# Mutating a minibinder against a bacterial DUF3077 protein

The binder covers a mostly helical surface of a bacterial DUF3077 domain-containing protein, where leucine, alanine and aromatic side chains lie among scattered charges. It is a 71-residue minibinder that meets this surface mainly with two helices.

Target sequence: MAELHSADVTPYLSDIGGYLTACTDTFLQVGAILRQAALLTEKHTDLNKLISAAEFLVDDMGNSADCWSEEVKEKEFKND

Starting binder: QRRRRDFSDEERERRVRRHLALISDVVEKAESSGSGSEEDRILAVLARIVLEGFSSFESFLDSLFEFFRSQ

Folding the sequences together gives this model.
Amino acid sequence: MAELHSADVTPYLSDIGGYLTACTDTFLQVGAILRQAALLTEKHTDLNKLISAAEFLVDDMGNSADCWSEEVKEKEFKND
Amino acid sequence: QRRRRDFSDEERERRVRRHLALISDVVEKAESSGSGSEEDRILAVLARIVLEGFSSFESFLDSLFEFFRSQ
């Protein structure tokens, strides 16, 4: 009976999941720093606008990393 | 601690695009002024770091998505 082989990513799923979790944690920490920086800058200045936009994008990156860590963990579980 | 999405994928895309455009405007204004003030240079460098960092991470996620789709 021929055995179907899964894709070549299977040996790396645990590592990829770990990297994504580390990215999530890092982006959350950077987001918190940016939130404090936004509070310390004057509203309606270009600097405040830049910091606030960066905070949104870092939060979005953290969200994406967290979602992908869940996806990778789910695929790892299925392959076990 | 766990993140939750409070808005649709379309709304997320719209908000991301809006904030990227805001940062791009900061870079364009700082570079086109020709004044060369220290503050404008710092703003432009910071804005470019943010734009390039987000683009790099999105590229990584795109590669990850394509990798899993090819399975």

All structures here are predicted, and each binding outcome is computed from them rather than measured. Mutations are always in the binder, and each design is compared with the parent sequence, the best one up to that point.

## L61S

L61S likely leaves complex formation unaffected. In the binder's second helix, L61 rests against target W68, which the short, polar serine only grazes. New contacts elsewhere, including binder F57 with target S64, may compensate. The starting binder remains the parent sequence.

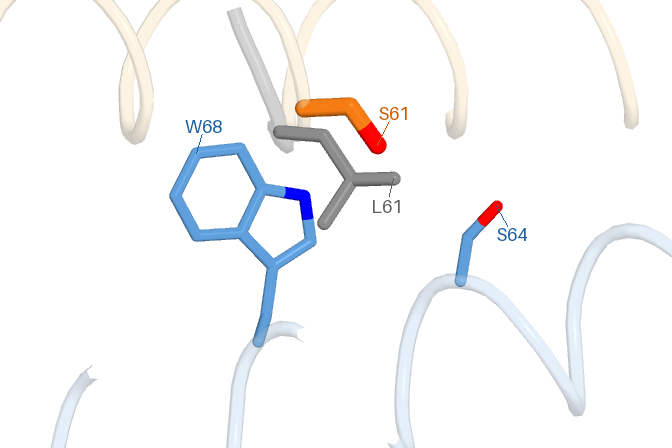
L61S beside target S64 and W68, with the old side chain in gray, the new one in orange and target residues in blue. Only one of the repeated predictions is pictured each time, with dashes for its possible hydrogen bonds; the discussion ignores those that don't recur across predictions.

## F65D

Following F65D, the target is predicted to be bound better than by the parent sequence. Both side chains at this second-helix position touch target W68, so an aromatic ring seems unnecessary here. Binder R4 gains a backbone hydrogen bond with target N63, though the local contacts do not explain the improvement. F65D is carried forward.

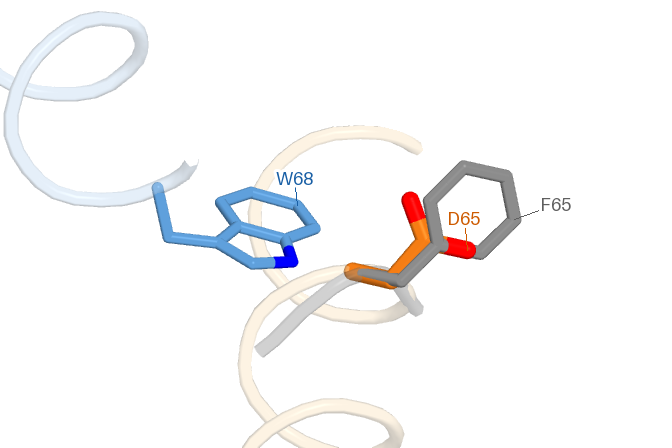
F65D with target W68.

## L46A+F68N

Binding-wise, the L46A+F68N variant is predicted to be impaired. Binder position 46 hardly reaches target L50 before or after. Near the end of the second helix, F68 spans target L13, W68, V72 and K75, whereas asparagine keeps W68 and hydrogen-bonds to K75. Lost nonpolar coverage is a plausible cause, but neither mutation is isolated. Both are dropped.

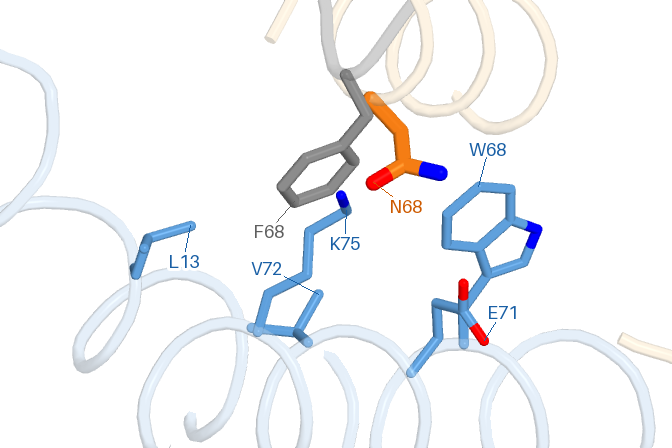
F68N with target L13, W68, E71, V72 and K75.

## A47I

A47I presumably makes the binder far inferior to the parent sequence. The second-helix alanine sits against target L50, and isoleucine reaches target A54 as well. However, binder L43 loses target D46 and binder F60 loses target L20, suggesting that the branched side chain crowds a close fit and shifts the helix. A47 stays.

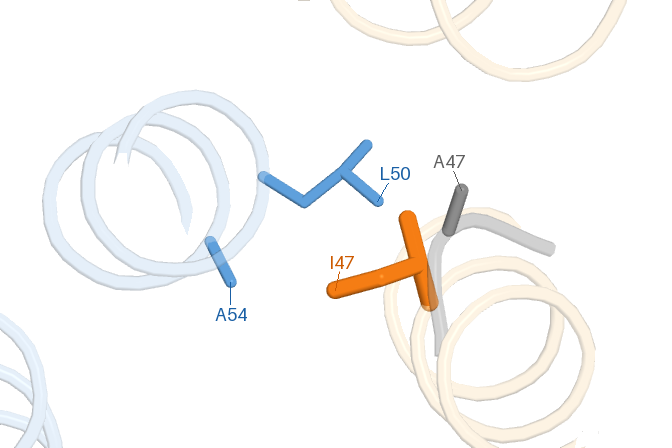
A47I with target L50 and A54.

## R12E

R12E is expected to weaken affinity for the target. R12, in the binder's first helix, forms a salt bridge with target D60. Glutamate touches target F56 but puts a negative charge beside D60, probably turning attraction into repulsion. The parent sequence is kept.

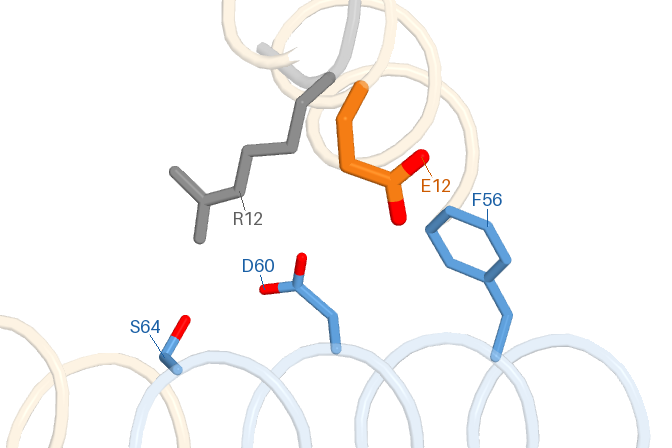
R12E with target F56, D60 and S64.

## E39D+F54L

E39D+F54L makes predicted binding much weaker. Binder position 39 has no stable contact with the target in either form. At position 54, in the second helix, leucine meets target L57 and M61 just as phenylalanine does. A flat ring may fill this space better, but the contacts do not explain the drop, and E39D may contribute. Neither is retained.

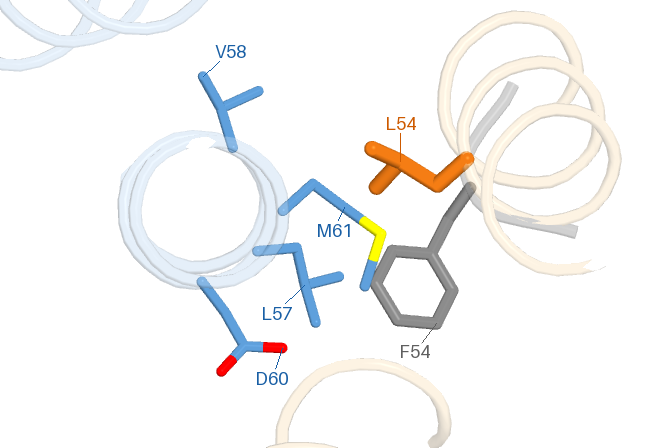
F54L with target L57, V58, D60 and M61.

## F57I

F57I likely disfavors complex formation strongly. Binder F57 extends from the second helix into a hydrophobic patch of target C23, F27, M61 and A65. Isoleucine retains F27 and M61 but misses C23 and A65, so the shorter side chain seems to leave the site underfilled. F57 stays.

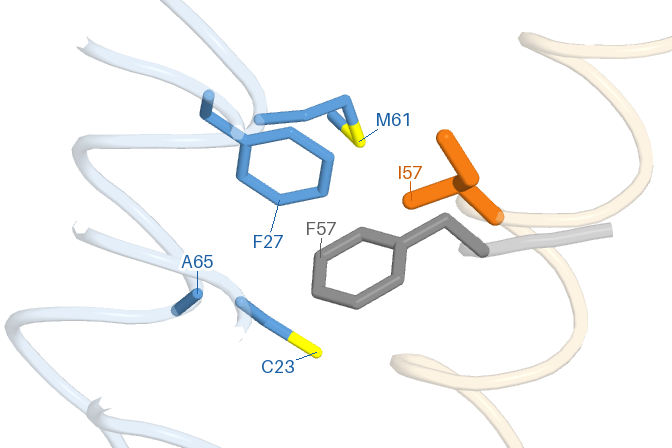
F57I with target C23, F27, M61 and A65.

## R12K

With R12K, the target is expected to be bound worse than by the parent sequence. Lysine preserves the salt bridge to target D60, while the backbone hydrogen bond between binder R4 and target N63 disappears. Charge alone appears insufficient; arginine's reach and broad guanidinium group may suit the site better. R12 stays.

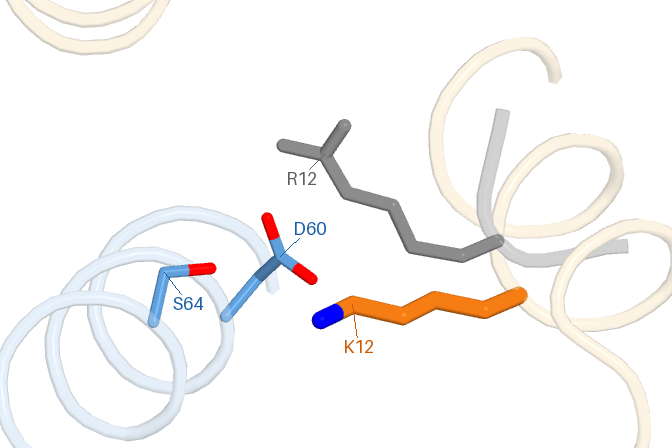
R12K with target D60 and S64.

## F57D

Predicted binding of the F57D variant is severely impaired. The model cannot place this binder reliably, so its contacts cannot be read. Aspartate removes the ring that meets target C23, F27, M61 and A65, and burying a charge there would probably be costly. The mutation is discarded.

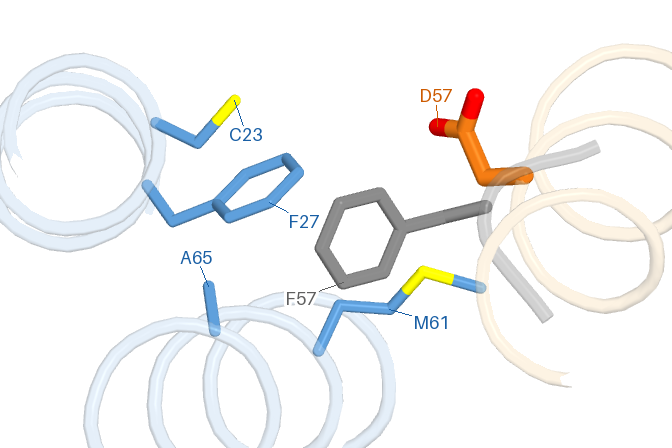
F57D with target C23, F27, M61 and A65.

## F57V

F57V presumably leaves the binder far behind the parent sequence. Like isoleucine, valine holds target F27 and M61 but loses C23 and A65. Binder F60 also parts from target Y19. Taken together, the substitutions at binder position 57 suggest that it needs size as well as hydrophobicity, and phenylalanine is kept.

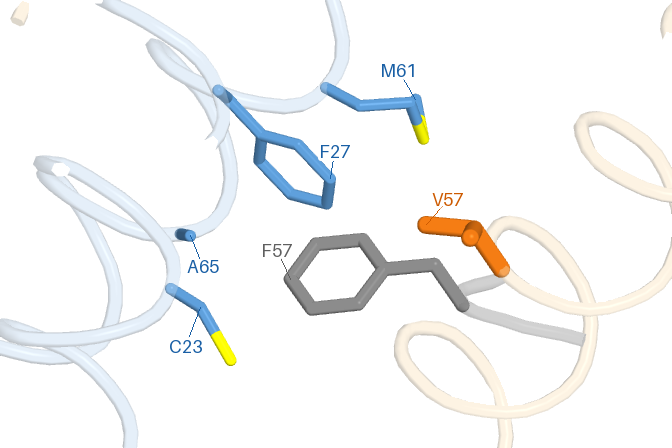
F57V with target C23, F27, M61 and A65.

## V26I

V26I improves modelled affinity for the target. In the first helix, valine makes no lasting target contact, while isoleucine, one carbon larger, reaches target L50. It plausibly fills a gap beside that leucine. Binder R12 also lies more closely against target D60. V26I joins F65D in the parent sequence.

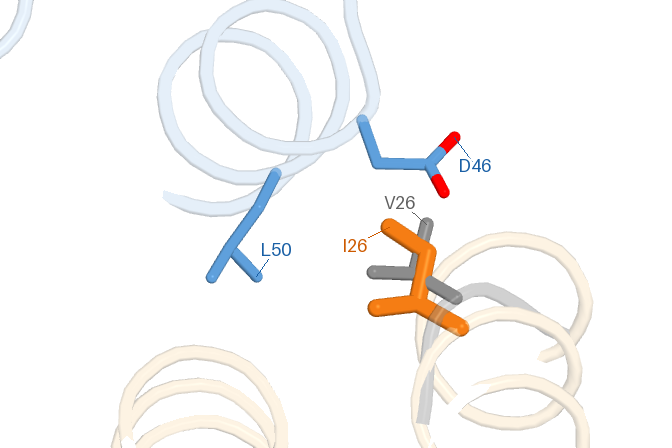
V26I with target D46 and L50.

## F54Y

F54Y makes predicted binding no different. Tyrosine keeps the ring against target L57 and M61 and adds a hydrogen bond to target D60. Meanwhile, binder R12 loses its closer packing with D60 and binder R4 its bond to target N63, which may offset the gain. F54 stays.

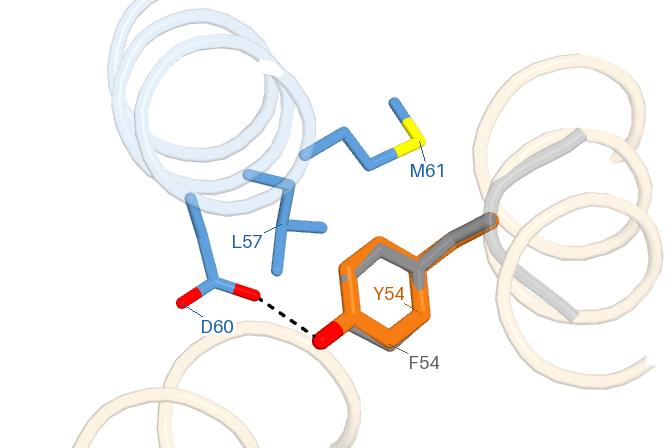
F54Y with target L57, D60 and M61.

## L22A+F67A

L22A+F67A likely favors complex formation. L22 in the first helix touches target K49, and F67 in the second touches target V9; neither alanine keeps a steady contact. Binder A47 also loses target L50, and binder D40 comes near the like-charged target D46. These changes do not explain the gain, and neither mutation can be credited alone. Both enter the parent sequence.

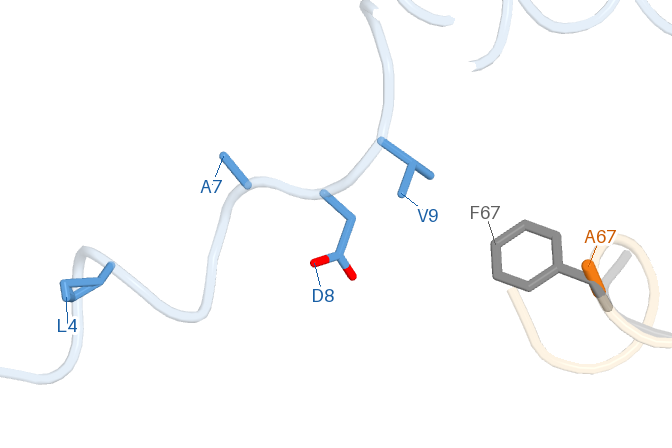
F67A with target L4, A7, D8 and V9.

## L61S in a new background

Following L61S, the target is now predicted to be bound worse than by the parent sequence. Serine again nearly loses target W68, and this time binder F57 also loses target C23. Since the same mutation is neutral in the starting binder, the leucine's value seems to depend on its neighbors, perhaps on whether F65 is there to help cover W68. L61 stays.

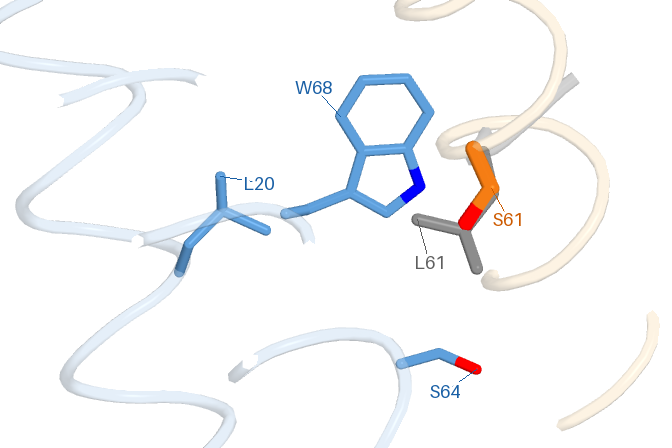
L61S with target L20, S64 and W68.

## F54Y in a new background

In predicted binding, the F54Y variant is essentially unchanged. Tyrosine preserves the contacts with target L57 and M61, and both touches and hydrogen-bonds to target D60. Binder R5 gains a salt bridge to D60 too. These polar interactions may only repay the cost of displacing water. The parent sequence is kept.

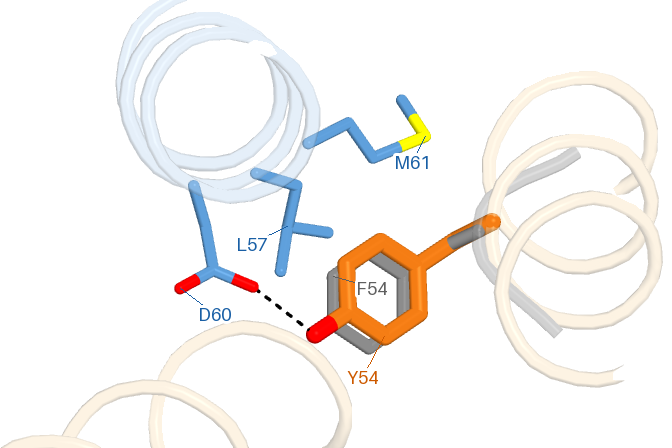
F54Y with target L57, D60 and M61.

## F68L

F68L presumably puts the binder on par with the parent sequence. Leucine holds target W68 and K75 but gives up L13, E71 and V72. Binder A67 now touches target V9 and binder Q71 hydrogen-bonds to target T10, possibly making up the difference. The ring's full reach appears dispensable, but without a gain F68 stays.

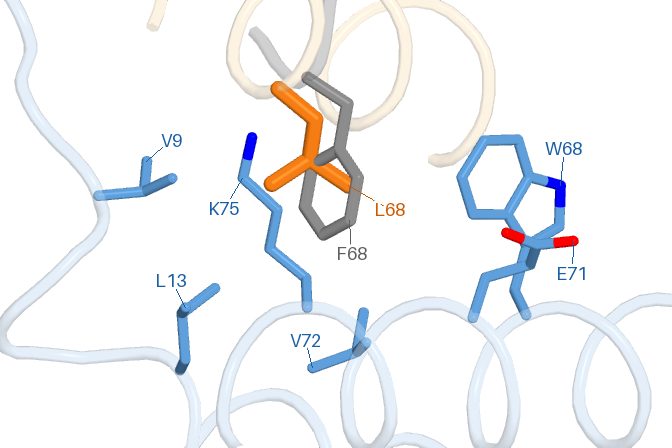
F68L with target V9, L13, W68, E71, V72 and K75.

## H19D+F68L

H19D+F68L is expected to weaken affinity for the target. Aspartate contacts the same target residues as the first-helix histidine, A53, F56 and L57, while binder L68 retains only target W68. Because F68L alone is neutral, H19D is the likely cause, perhaps by pressing a charge against a nonpolar surface. Neither is carried forward.

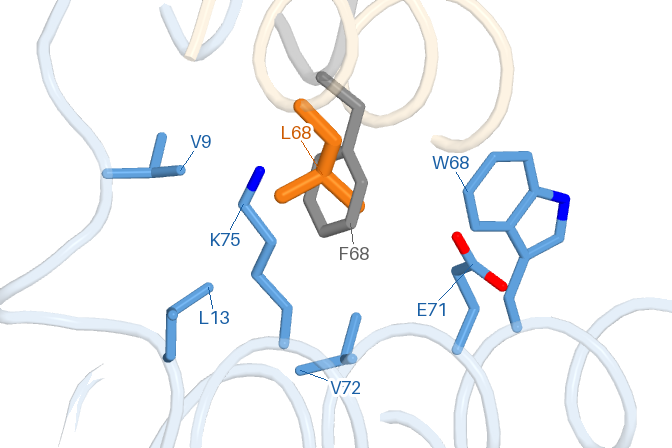
F68L with target V9, L13, W68, E71, V72 and K75.

## F7M

F7M makes no clear difference to computed binding. F7, in the loop before the binder's first helix, leans on target F56, and methionine makes no persistent contact. This aromatic pairing seems to contribute little, perhaps because binder R15 and H19 already cover F56. The parent sequence stands.

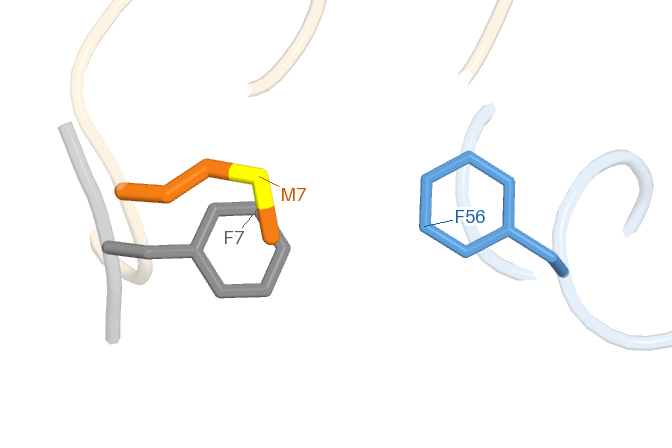
F7M with target F56.

## The best design

The best design carries L22A+V26I+F65D+F67A. It is predicted to bind far better than the starting binder, and its interface is modelled with confidence.

Final binder: QRRRRDFSDEERERRVRRHLAAISDIVEKAESSGSGSEEDRILAVLARIVLEGFSSFESFLDSLDEAFRSQ

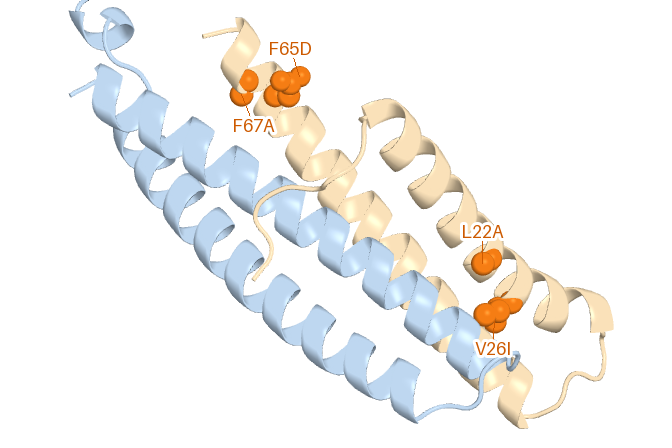
The final complex, with the target in pale blue, the binder in pale orange and the side chains that differ from the start as orange spheres.

## What this target wants from a binder

The predictions favor a hydrophobic interface with side chains sized to each site. Binder F57 is the clearest anchor, filling the patch of target C23, F27, M61 and A65. Position 54 accepts phenylalanine or tyrosine against target L57 and M61. Around target L50, isoleucine is favored at binder position 26, while position 47 does better with alanine.

Near target W68, the models prefer leucine to serine at binder position 61 in the later background, accept phenylalanine or leucine at 68, and favor aspartate over phenylalanine at 65. Target D60 is best paired with arginine at binder position 12. Alanines at binder positions 22 and 67 are favored together, though their separate effects are unknown.

The predictions argue against smaller or charged residues at binder position 57, extra bulk at 47, lysine or glutamate at 12, and probably aspartate at 19. Leucine at 54 and asparagine at 68 are suspect, but each appears only alongside another mutation. An added contact or hydrogen bond does not by itself bring stronger predicted binding.